A binder for this archaeal PqqD family protein has to cover a chemically mixed surface, where nonpolar side chains on helices and strands lie among charged ones. Burying the nonpolar groups is generally favorable, but shielding a charge from water is costly unless the binder supplies a polar partner. The binder here is a nanobody of 121 residues.

Target sequence: MTVEIEVPVDHPLNSYRPVRTPVWWGWRGEVGKRCSSPSHTGRPVVLRIEKQFSRFERALARLFRAPKEVRRPLDQMNSLIWELADGQHDFADIVQHLNDAFEEEATPVVERSTAAVRGFVALGVMKLVPEGGAVTWTTEPGQVPQEQSLEPKDPDMDHWS

Starting nanobody: QVQLQESGGGLVQAGGSLRLSCAASRSLSGPYDMNWYRQPPGMQRELVATILSNGLPLYADSVKGRFTISRDRARNTVYLQMNSLKPEDTGVYYCNAWVFPPGTLDYDSYWGQGTQVTVSS

Computed backbone of the complex, before any changes:
């Protein structure tokens, strides 16, 4: 059932579009819950972030064969939020789509969406673009932030880049 | 266990100013947001200001231009400067921290006990 969700008028995120930034990411797994946006696949998202090693840490990692990257799989709700954070959806749009896809599972949807967006900002992978602001970067999968140096090397991830 | 203590509340005339402080009992590990909520008399608690982990301040429209949130990471303290106060700003003000553990998108939430702000006409 489609229920319109009202984000409180005074909600601090109302003036913003949450937009993912370039990190290496892709899809993994089967289609889960869907919404009506053509910008999302319904598949779980995985982020890959290169570990930042010092010279000593790099030597130790080589000796012990430690992984060079951190995989951050997203649950279904956070995956949908990530996919919708493409610069074409403001916060209220994201809340509505999450509610449409997950219904009672997303309750309380405004609070959950707020927490997820703030969590992505805290992780350093999402920016809040003010109303009227420009998105000056690509949101396509497989892009790498200027300060990261990752090659695409995860055959478990599929994406169109 | 992190404890938050608010201070700086009180009685002030309309048009006046107050500065609220929220001190954490210890350094907060990892990225964190600091939030100020208020509970007006007979109403539900509402978010008025946030300083995000990346330093971006966010405000409810009702306080934009009048309130300023800031953070002193060295003192584990967050401030709310409230200028041009109105009777509608009356309420109990709570600080709240969202601390994001490494490796997850989950957060731990910590609340202060609140400080009363009363703005008389």
């Amino acid at each position: 059932m489609t229920v319109e969700i009202e984000v409180p008028v005074d909600h601090p995120l109302n003036s913003y579009r949450p937009v993912r930034t370039p990190v290496w990411w892709g899809w993994r797994g089967e289609v889960g819950k869907r919404c009506s946006s053509p910008s999302h696949t319904g598949r779980p998202v995985v982020l890959r972030i290169e570990k930042q090693f010092s010279r000593f840490e790099r030597a130790l990692a080589r000796l012990f064969r430690a992984p060079k990257e951190v995989r951050r799989p997203l649950d279904q709700m956070n995956s949908l939020i990530w996919e919708l954070a493409d610069g074409q959806h403001d916060f209220a749009d994201i809340v509505q789509h999450l509610n449409d896809a997950f219904e009672e599972e997303a309750t309380p949807v405004v609070e959950r969406s707020t927490a997820a967006v703030r969590g992505f900002v805290a992780l350093g992978v999402m920016k809040l673009v003010p109303e009227g602001g420009a998105v000056t970067w690509t949101t396509e999968p497989g892009q790498v932030p200027q300060e990261q140096s990752l090659e695409p090397k995860d055959p478990d991830m599929d994406h169109w880049s | 266990q992190v404890q938050l203590q608010e201070s700086g509340g009180g009685l002030v005339q309309a048009g006046g100013s107050l500065r609220l402080s929220c001190a954490a009992s210890r350094s907060l590990s990892g990225p964190y947001d600091m939030n100020w909520y208020r509970q007006p008399p007979g109403m539900q608690r509402e978010l008025v200001a946030t300083i995000l982990s990346n330093g971006l301040p966010l405000y409810a429209d009702s306080v934009k231009g009048r309130f300023t949130i800031s953070r002193d990471r060295a003192r584990n303290t967050v401030y709310l400067q409230m200028n041009s106060l109105k009777p509608e700003d009356t309420g109990v003000y709570y600080c709240n921290a969202w601390v994001f553990p490494p490796g997850t998108l989950d957060y731990d939430s910590y609340w202060g006990q609140g400080t009363q702000v009363t703005v008389s006409s």

All structures and binding effects described here are computed, and none has been measured. Residues are numbered sequentially along each chain, not by an antibody scheme. Each mutant is made from the best design so far, called the baseline, and compared with it. Mutations are always in the nanobody, whose binding loops are CDR1, CDR2 and CDR3.

## Mutant 1: position 59

Problem. Tyr59, in CDR2, only grazes the target's Pro12. What happens with aspartate in place of Tyr59?

Solution. Computed binding is essentially unchanged, and the baseline stays. Asp59 makes no lasting contact with the target. The position seems peripheral enough that neither losing a ring nor adding a charge matters much.

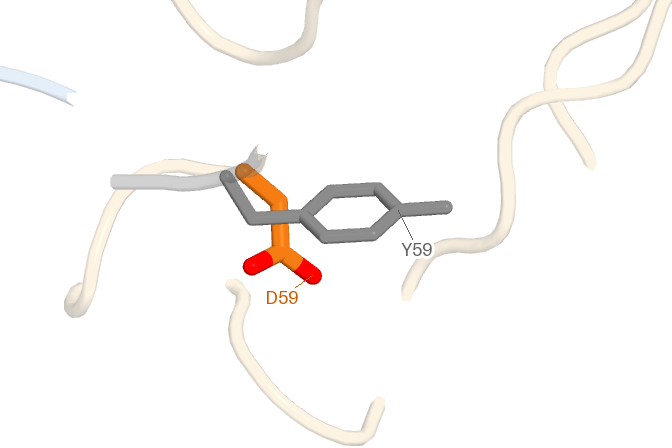
Aspartate in place of Tyr59, with no target residue near enough to draw; close-ups show the old side chain in gray, the new one in orange and target residues in blue. In every panel, a dashed line is a polar contact in that particular model; the description keeps to bonds found in a majority of the models.

## Mutant 2: position 105

Problem. Leu105, in CDR3, rests against the target's Asn78, Gly119, Phe120 and Leu123. What is the effect of proline in place of Leu105?

Solution. Predicted affinity falls sharply, and the mutation is dropped. Pro105 retains only a faint contact with Asn78. Leucine can reach into this largely nonpolar patch, whereas proline curls back onto its own backbone. The lost burial probably explains the result, perhaps along with a change in loop shape.

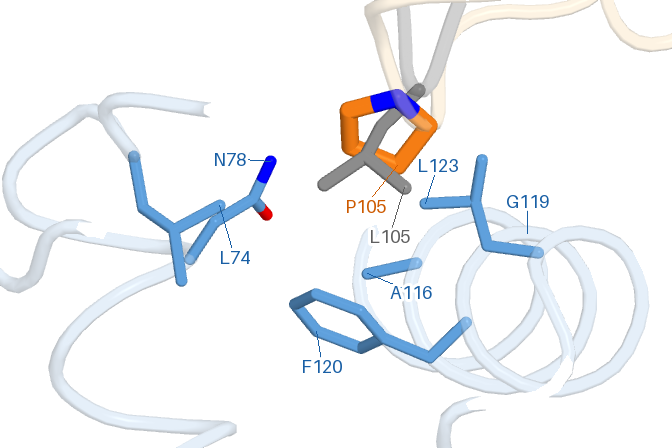
Proline in place of Leu105, with target residues including Asn78, Gly119, Phe120 and Leu123.

## Mutant 3: positions 53 and 100

Problem. Ser53 in CDR2 touches the target's Ala122, while Phe100 in CDR3 lies across Arg118, Gly119 and Ala122. How does a mutant fare with leucine in place of Ser53 and histidine in place of Phe100?

Solution. It is predicted to bind far more weakly and is set aside. Leu53 still meets Ala122, but His100 keeps Ala122 alone. The nanobody's Leu52 and Asn54 lose the target's Arg118 and Val121 respectively, although its Ala60 gains a contact with Asp10. A smaller, more polar ring may cover the helix poorly, or leucine may crowd it; the paired mutations cannot be judged separately.

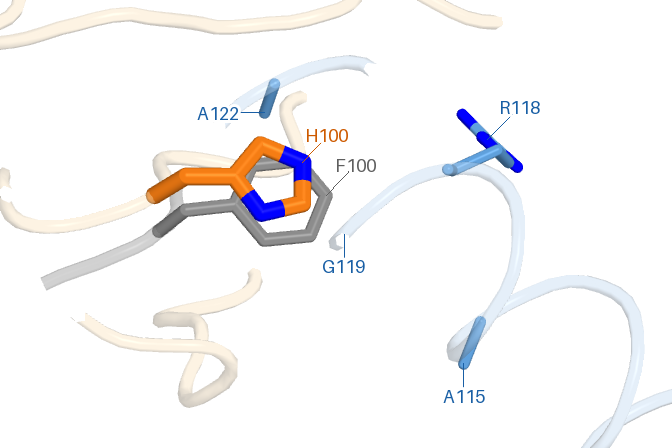
Histidine in place of Phe100, beside the target's Ala115, Arg118, Gly119 and Ala122.

## Mutant 4: positions 99 and 103

Problem. In CDR3, Val99 has no consistent target contact, and Gly103 just brushes the target's Arg72. What follows from leucine in place of Val99 and tyrosine in place of Gly103?

Solution. Computed binding goes up, and both mutations enter the baseline. Leu99 stays clear of the target. Tyr103 leans on the target's Lys51 and Val70, hydrogen-bonds to the backbone of Gln52, and uses its own backbone to bond to Arg72. Tyrosine's ring and hydroxyl suit such a mixed surface, but Leu99 could also help by shaping the loop, so neither can take the credit alone.

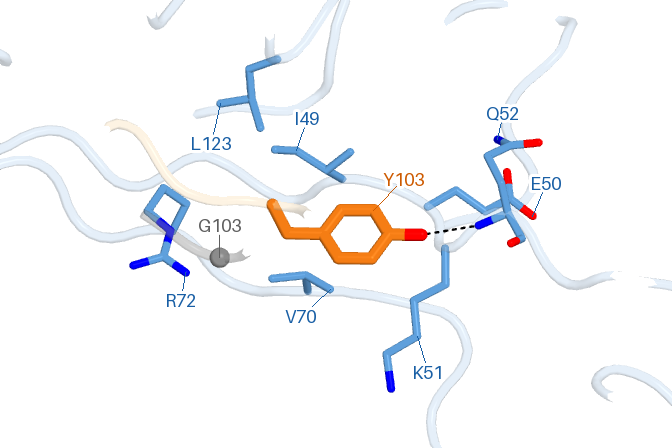
Tyrosine in place of Gly103, with target residues including Lys51, Gln52, Val70 and Arg72.

## Mutant 5: position 52

Problem. Leu52, in CDR2, sits against the target's Arg118. What does phenylalanine in place of Leu52 do?

Solution. Predicted affinity holds about level, so the baseline keeps leucine. Phe52 reaches the target's Leu13, Val121 and Leu128 as well as Arg118. Around that arginine, the nanobody's Thr50 gains a hydrogen bond and its Asp33 loses its packing contact. The extra nonpolar contact may be offset by this rearrangement.

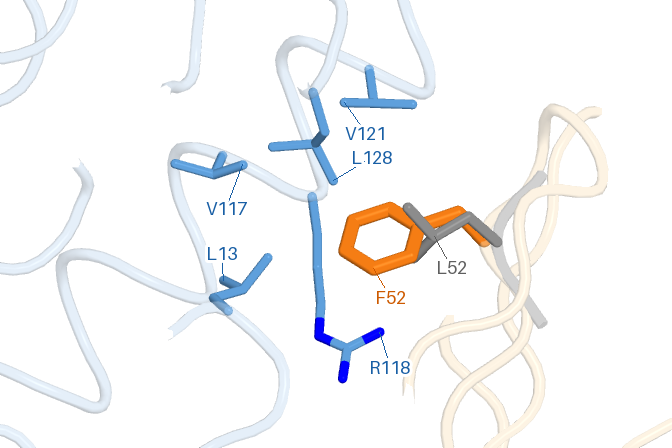
Phenylalanine in place of Leu52, with target residues including Leu13, Arg118, Val121 and Leu128.

## Mutant 6: positions 58 and 103

Problem. Leu58, in CDR2, now contacts the target's Leu13 and Tyr16, and Tyr103 engages Lys51, Gln52, Val70 and Arg72. What results from alanine in place of Leu58 together with glycine in place of Tyr103?

Solution. The pair is predicted to be tolerated, without a gain, and is not carried forward. Ala58 touches the target's Pro12 and Tyr16, while Gly103 keeps only the backbone bond to Arg72. The nanobody's Thr50 bonds to Arg118, and its Leu52 reaches Leu128. Both mutations could be neutral, or their effects could cancel.

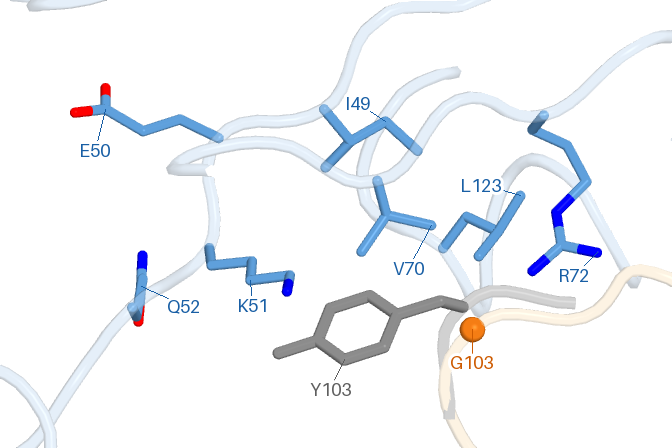
Glycine in place of Tyr103, with target residues including Lys51, Gln52, Val70 and Arg72.

## Mutant 7: position 106

Problem. Asp106, in CDR3, makes no persistent contact with the target. What comes of threonine in place of Asp106?

Solution. Computed binding hardly moves, and aspartate stays. Thr106 does not engage the target either, which suggests that the charge here matters little.

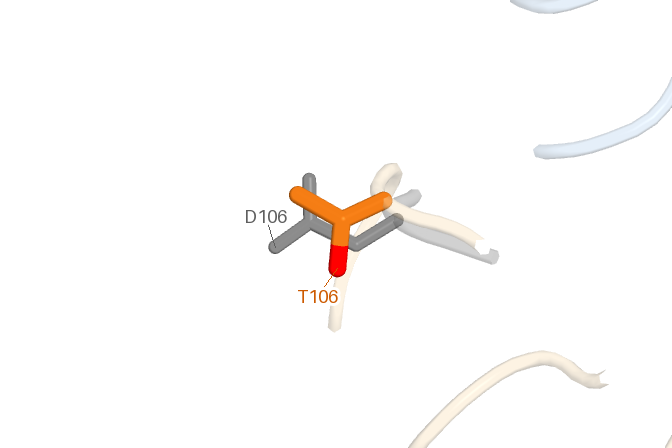
Threonine in place of Asp106, with no target residue close enough to show.

## Mutant 8: position 58

Problem. The baseline still has Leu58 against the target's Leu13 and Tyr16. What does alanine in place of Leu58 do by itself?

Solution. This mutant is predicted to bind more tightly and becomes the baseline. As in mutant 6, Ala58 touches Pro12 and Tyr16, the nanobody's Thr50 hydrogen-bonds to Arg118, and its Leu52 reaches Leu128. A smaller side chain plausibly lets CDR2 settle better against the target. Mutant 6 differs only in lacking Tyr103, so the tyrosine appears to help in this setting.

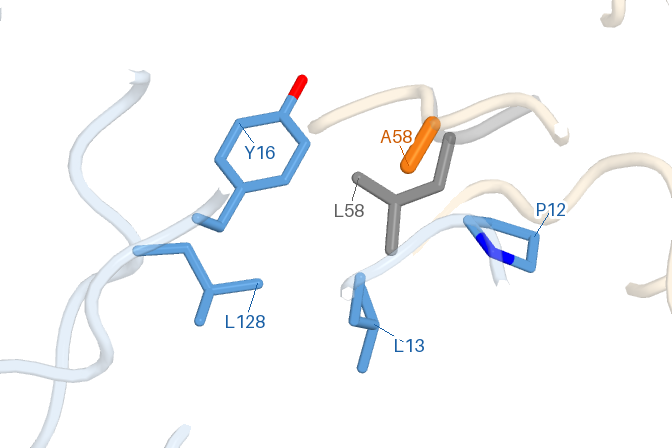
Alanine in place of Leu58, beside the target's Pro12, Leu13, Tyr16 and Leu128.

## Mutant 9: position 57

Problem. Pro57, in CDR2, makes only glancing contact with the target's Tyr16. How does phenylalanine in place of Pro57 perform?

Solution. The mutation is predicted to be severely damaging and is discarded. The model cannot place this nanobody reliably on the target, so there are no new contacts to interpret. Proline restricts backbone rotation, and it may hold CDR2 in a useful shape despite touching so little.

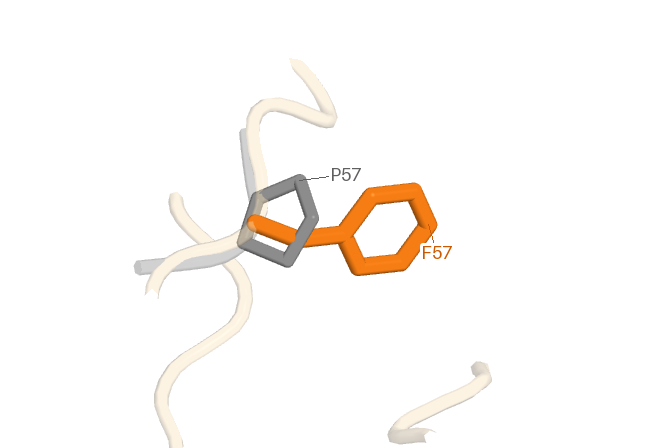
Phenylalanine in place of Pro57, with no target residue within drawing range.

## Mutant 10: position 107

Problem. Tyr107, in CDR3, lies against the target's Ala115. What is the outcome of isoleucine in place of Tyr107?

Solution. In the prediction this mutant scores far below the baseline, so tyrosine remains. No trustworthy bound arrangement emerges, leaving the cause uncertain. A branched aliphatic side chain may be unable to reproduce the support that a flat ring gives the loop.

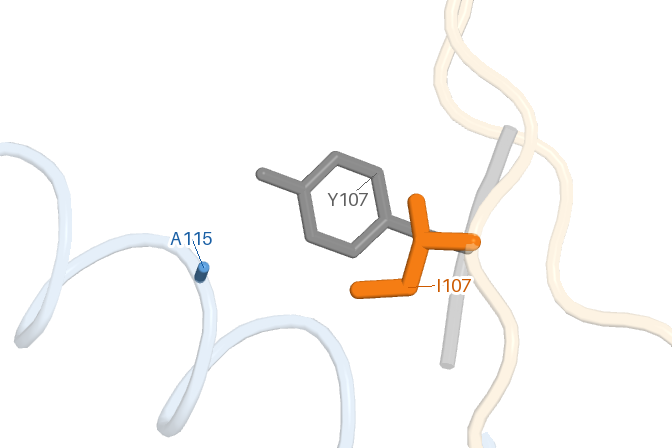
Isoleucine in place of Tyr107, overlaid on the baseline's pose beside the target's Ala115.

## Mutant 11: position 52

Problem. With Ala58 present, Leu52 touches the target's Arg118 and Leu128. What does phenylalanine in place of Leu52 do in this background?

Solution. Predicted affinity rises, and Phe52 joins the baseline. The ring contacts the target's Pro12, Leu13, Tyr16, Arg118 and Leu128. The nanobody's Thr50 trades its bond to Arg118 for contact with Pro12, the backbone of Pro57 bonds to Tyr16, and Ser62 loses its bonds to the target's Asp10.

The same mutation gives no predicted gain in mutant 5, which still has Leu58. Alanine there probably frees room for the ring near Pro12 and Tyr16. A neutral mutation can therefore be worth retesting once a neighbor changes.

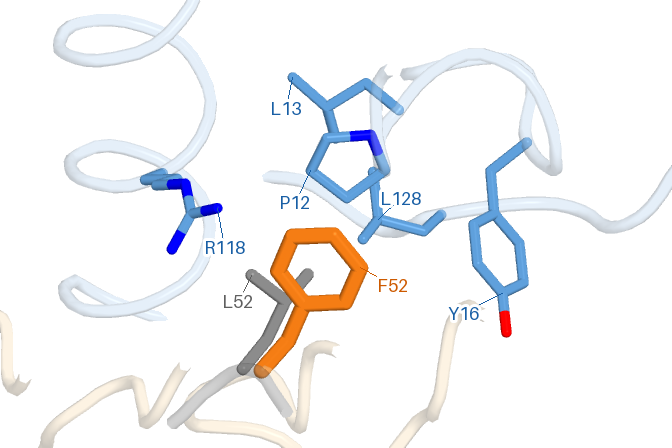
Phenylalanine in place of Leu52, among the target's Pro12, Leu13, Tyr16, Arg118 and Leu128.

## Mutant 12: position 103

Problem. Tyr103 still contacts the target's Lys51 and Val70 and hydrogen-bonds with Gln52 and Arg72. What is the effect of glycine in place of Tyr103 now?

Solution. Computed binding stays much the same, and the baseline retains tyrosine. Gly103 preserves just the backbone bond to Arg72. The ring's contacts seem dispensable here, unlike in the comparison of mutants 6 and 8, perhaps because Phe52 now anchors the interface better.

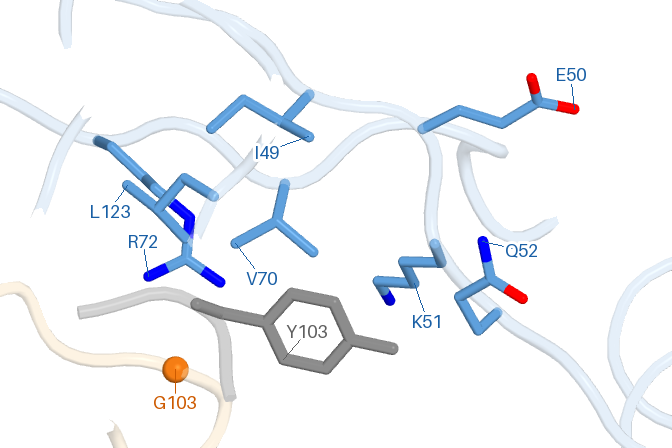
Glycine in place of Tyr103, near target residues including Lys51, Gln52, Val70 and Arg72.

## Mutant 13: position 107

Problem. Tyr107 continues to rest on the target's Ala115. How does the design respond to leucine in place of Tyr107?

Solution. Computed binding goes down steeply, and the mutation is rejected. Leu107 still touches Ala115, while the nanobody's Leu105 loses the target's Asn78. These small changes do not explain so large an effect. Together with the isoleucine result, it suggests that tyrosine supplies more than nonpolar bulk, possibly by organizing CDR3.

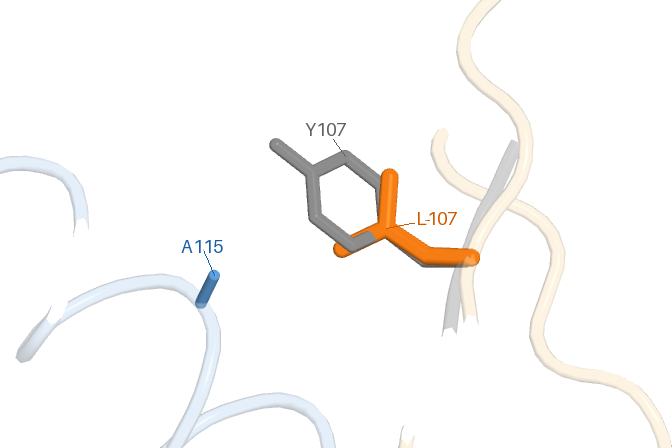
Leucine in place of Tyr107, next to the target's Ala115.

## Mutant 14: positions 57 and 103

Problem. The backbone of Pro57 bonds to the target's Tyr16, and Tyr103 meets Lys51, Gln52, Val70 and Arg72. What happens with asparagine in place of Pro57 and serine in place of Tyr103?

Solution. The mutant is predicted to bind much more weakly, and neither mutation is kept. Asn57 maintains the bond to Tyr16, Ser103 retains only the backbone bond to Arg72, and the nanobody's Leu105 loses the target's Asn78. Since glycine is tolerated at 103, losing proline is the likelier cause, though serine is not tested alone.

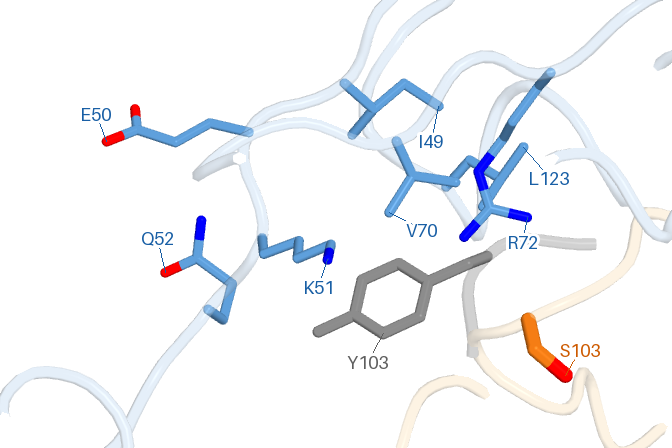
Serine in place of Tyr103, with target residues including Lys51, Gln52, Val70 and Arg72.

## Mutant 15: positions 35 and 57

Problem. Asn35, in CDR1, hydrogen-bonds to the target's Arg118, and Pro57 bonds through its backbone to Tyr16. What is the effect of glycine in place of Asn35 with valine in place of Pro57?

Solution. Predicted affinity falls, and the baseline stands. Gly35 no longer engages the target, while Val57 keeps the bond to Tyr16. Depriving the arginine of a polar partner and loosening CDR2 are both plausible causes, and this mutant cannot distinguish them.

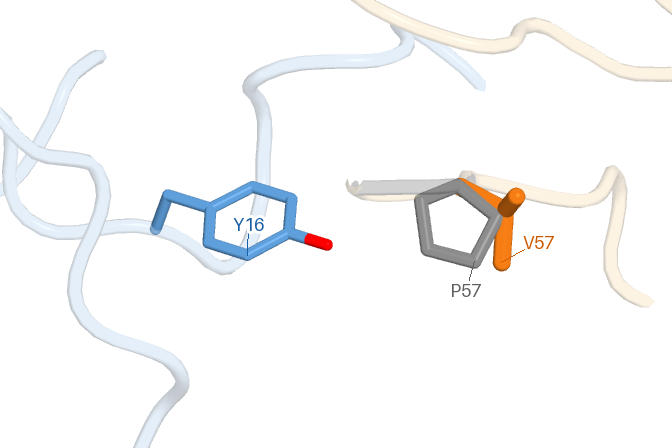
Valine in place of Pro57, beside the target's Tyr16.

## The resulting design

The best design overall is mutant 11, which carries Phe52, Ala58, Leu99 and Tyr103. It is predicted to bind far more tightly than the starting nanobody, with a confidently modelled interface.

Final nanobody: QVQLQESGGGLVQAGGSLRLSCAASRSLSGPYDMNWYRQPPGMQRELVATIFSNGLPAYADSVKGRFTISRDRARNTVYLQMNSLKPEDTGVYYCNAWLFPPYTLDYDSYWGQGTQVTVSS

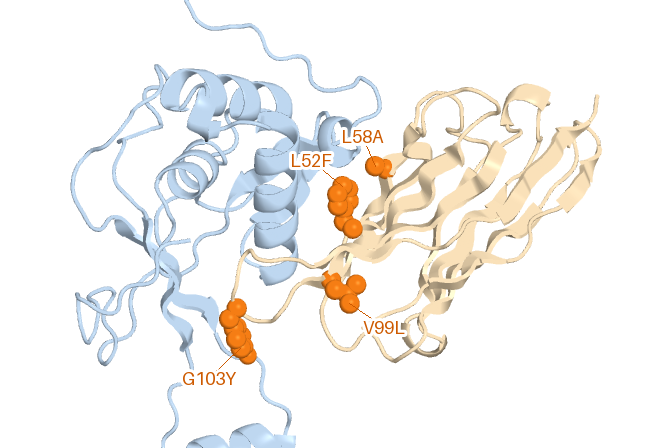
The whole final complex, with the target in pale blue, the nanobody in pale orange and side chains that differ from the start as orange spheres.

## What the predictions favor

At the target's patch of Pro12, Leu13, Tyr16 and Leu128, the predictions favor an aromatic ring at nanobody position 52 paired with a small side chain at 58. Proline is preferred next door at 57: every mutant lacking it has weaker predicted binding, although only phenylalanine is tested alone.

The target helix running through Ala115 to Leu123 is covered by the nanobody's Trp98, Phe100, Leu105 and Tyr107. The predictions support leucine over proline at 105 and tyrosine over leucine or isoleucine at 107. On that helix, Arg118 receives both nonpolar cover and polar partners, with a salt bridge from the nanobody's Asp33 and a hydrogen bond from its Asn35. Keeping Asn35 and Phe100 is prudent, though the evidence comes from double mutants.

Positions 59 and 106 tolerate the changes tried, and Tyr103 can give way to glycine in the final background. Overall, the predictions favor well-fitted nonpolar side chains with polar partners for the arginine, and they warn against replacing Pro57 or Tyr107 merely because their visible contacts are sparse.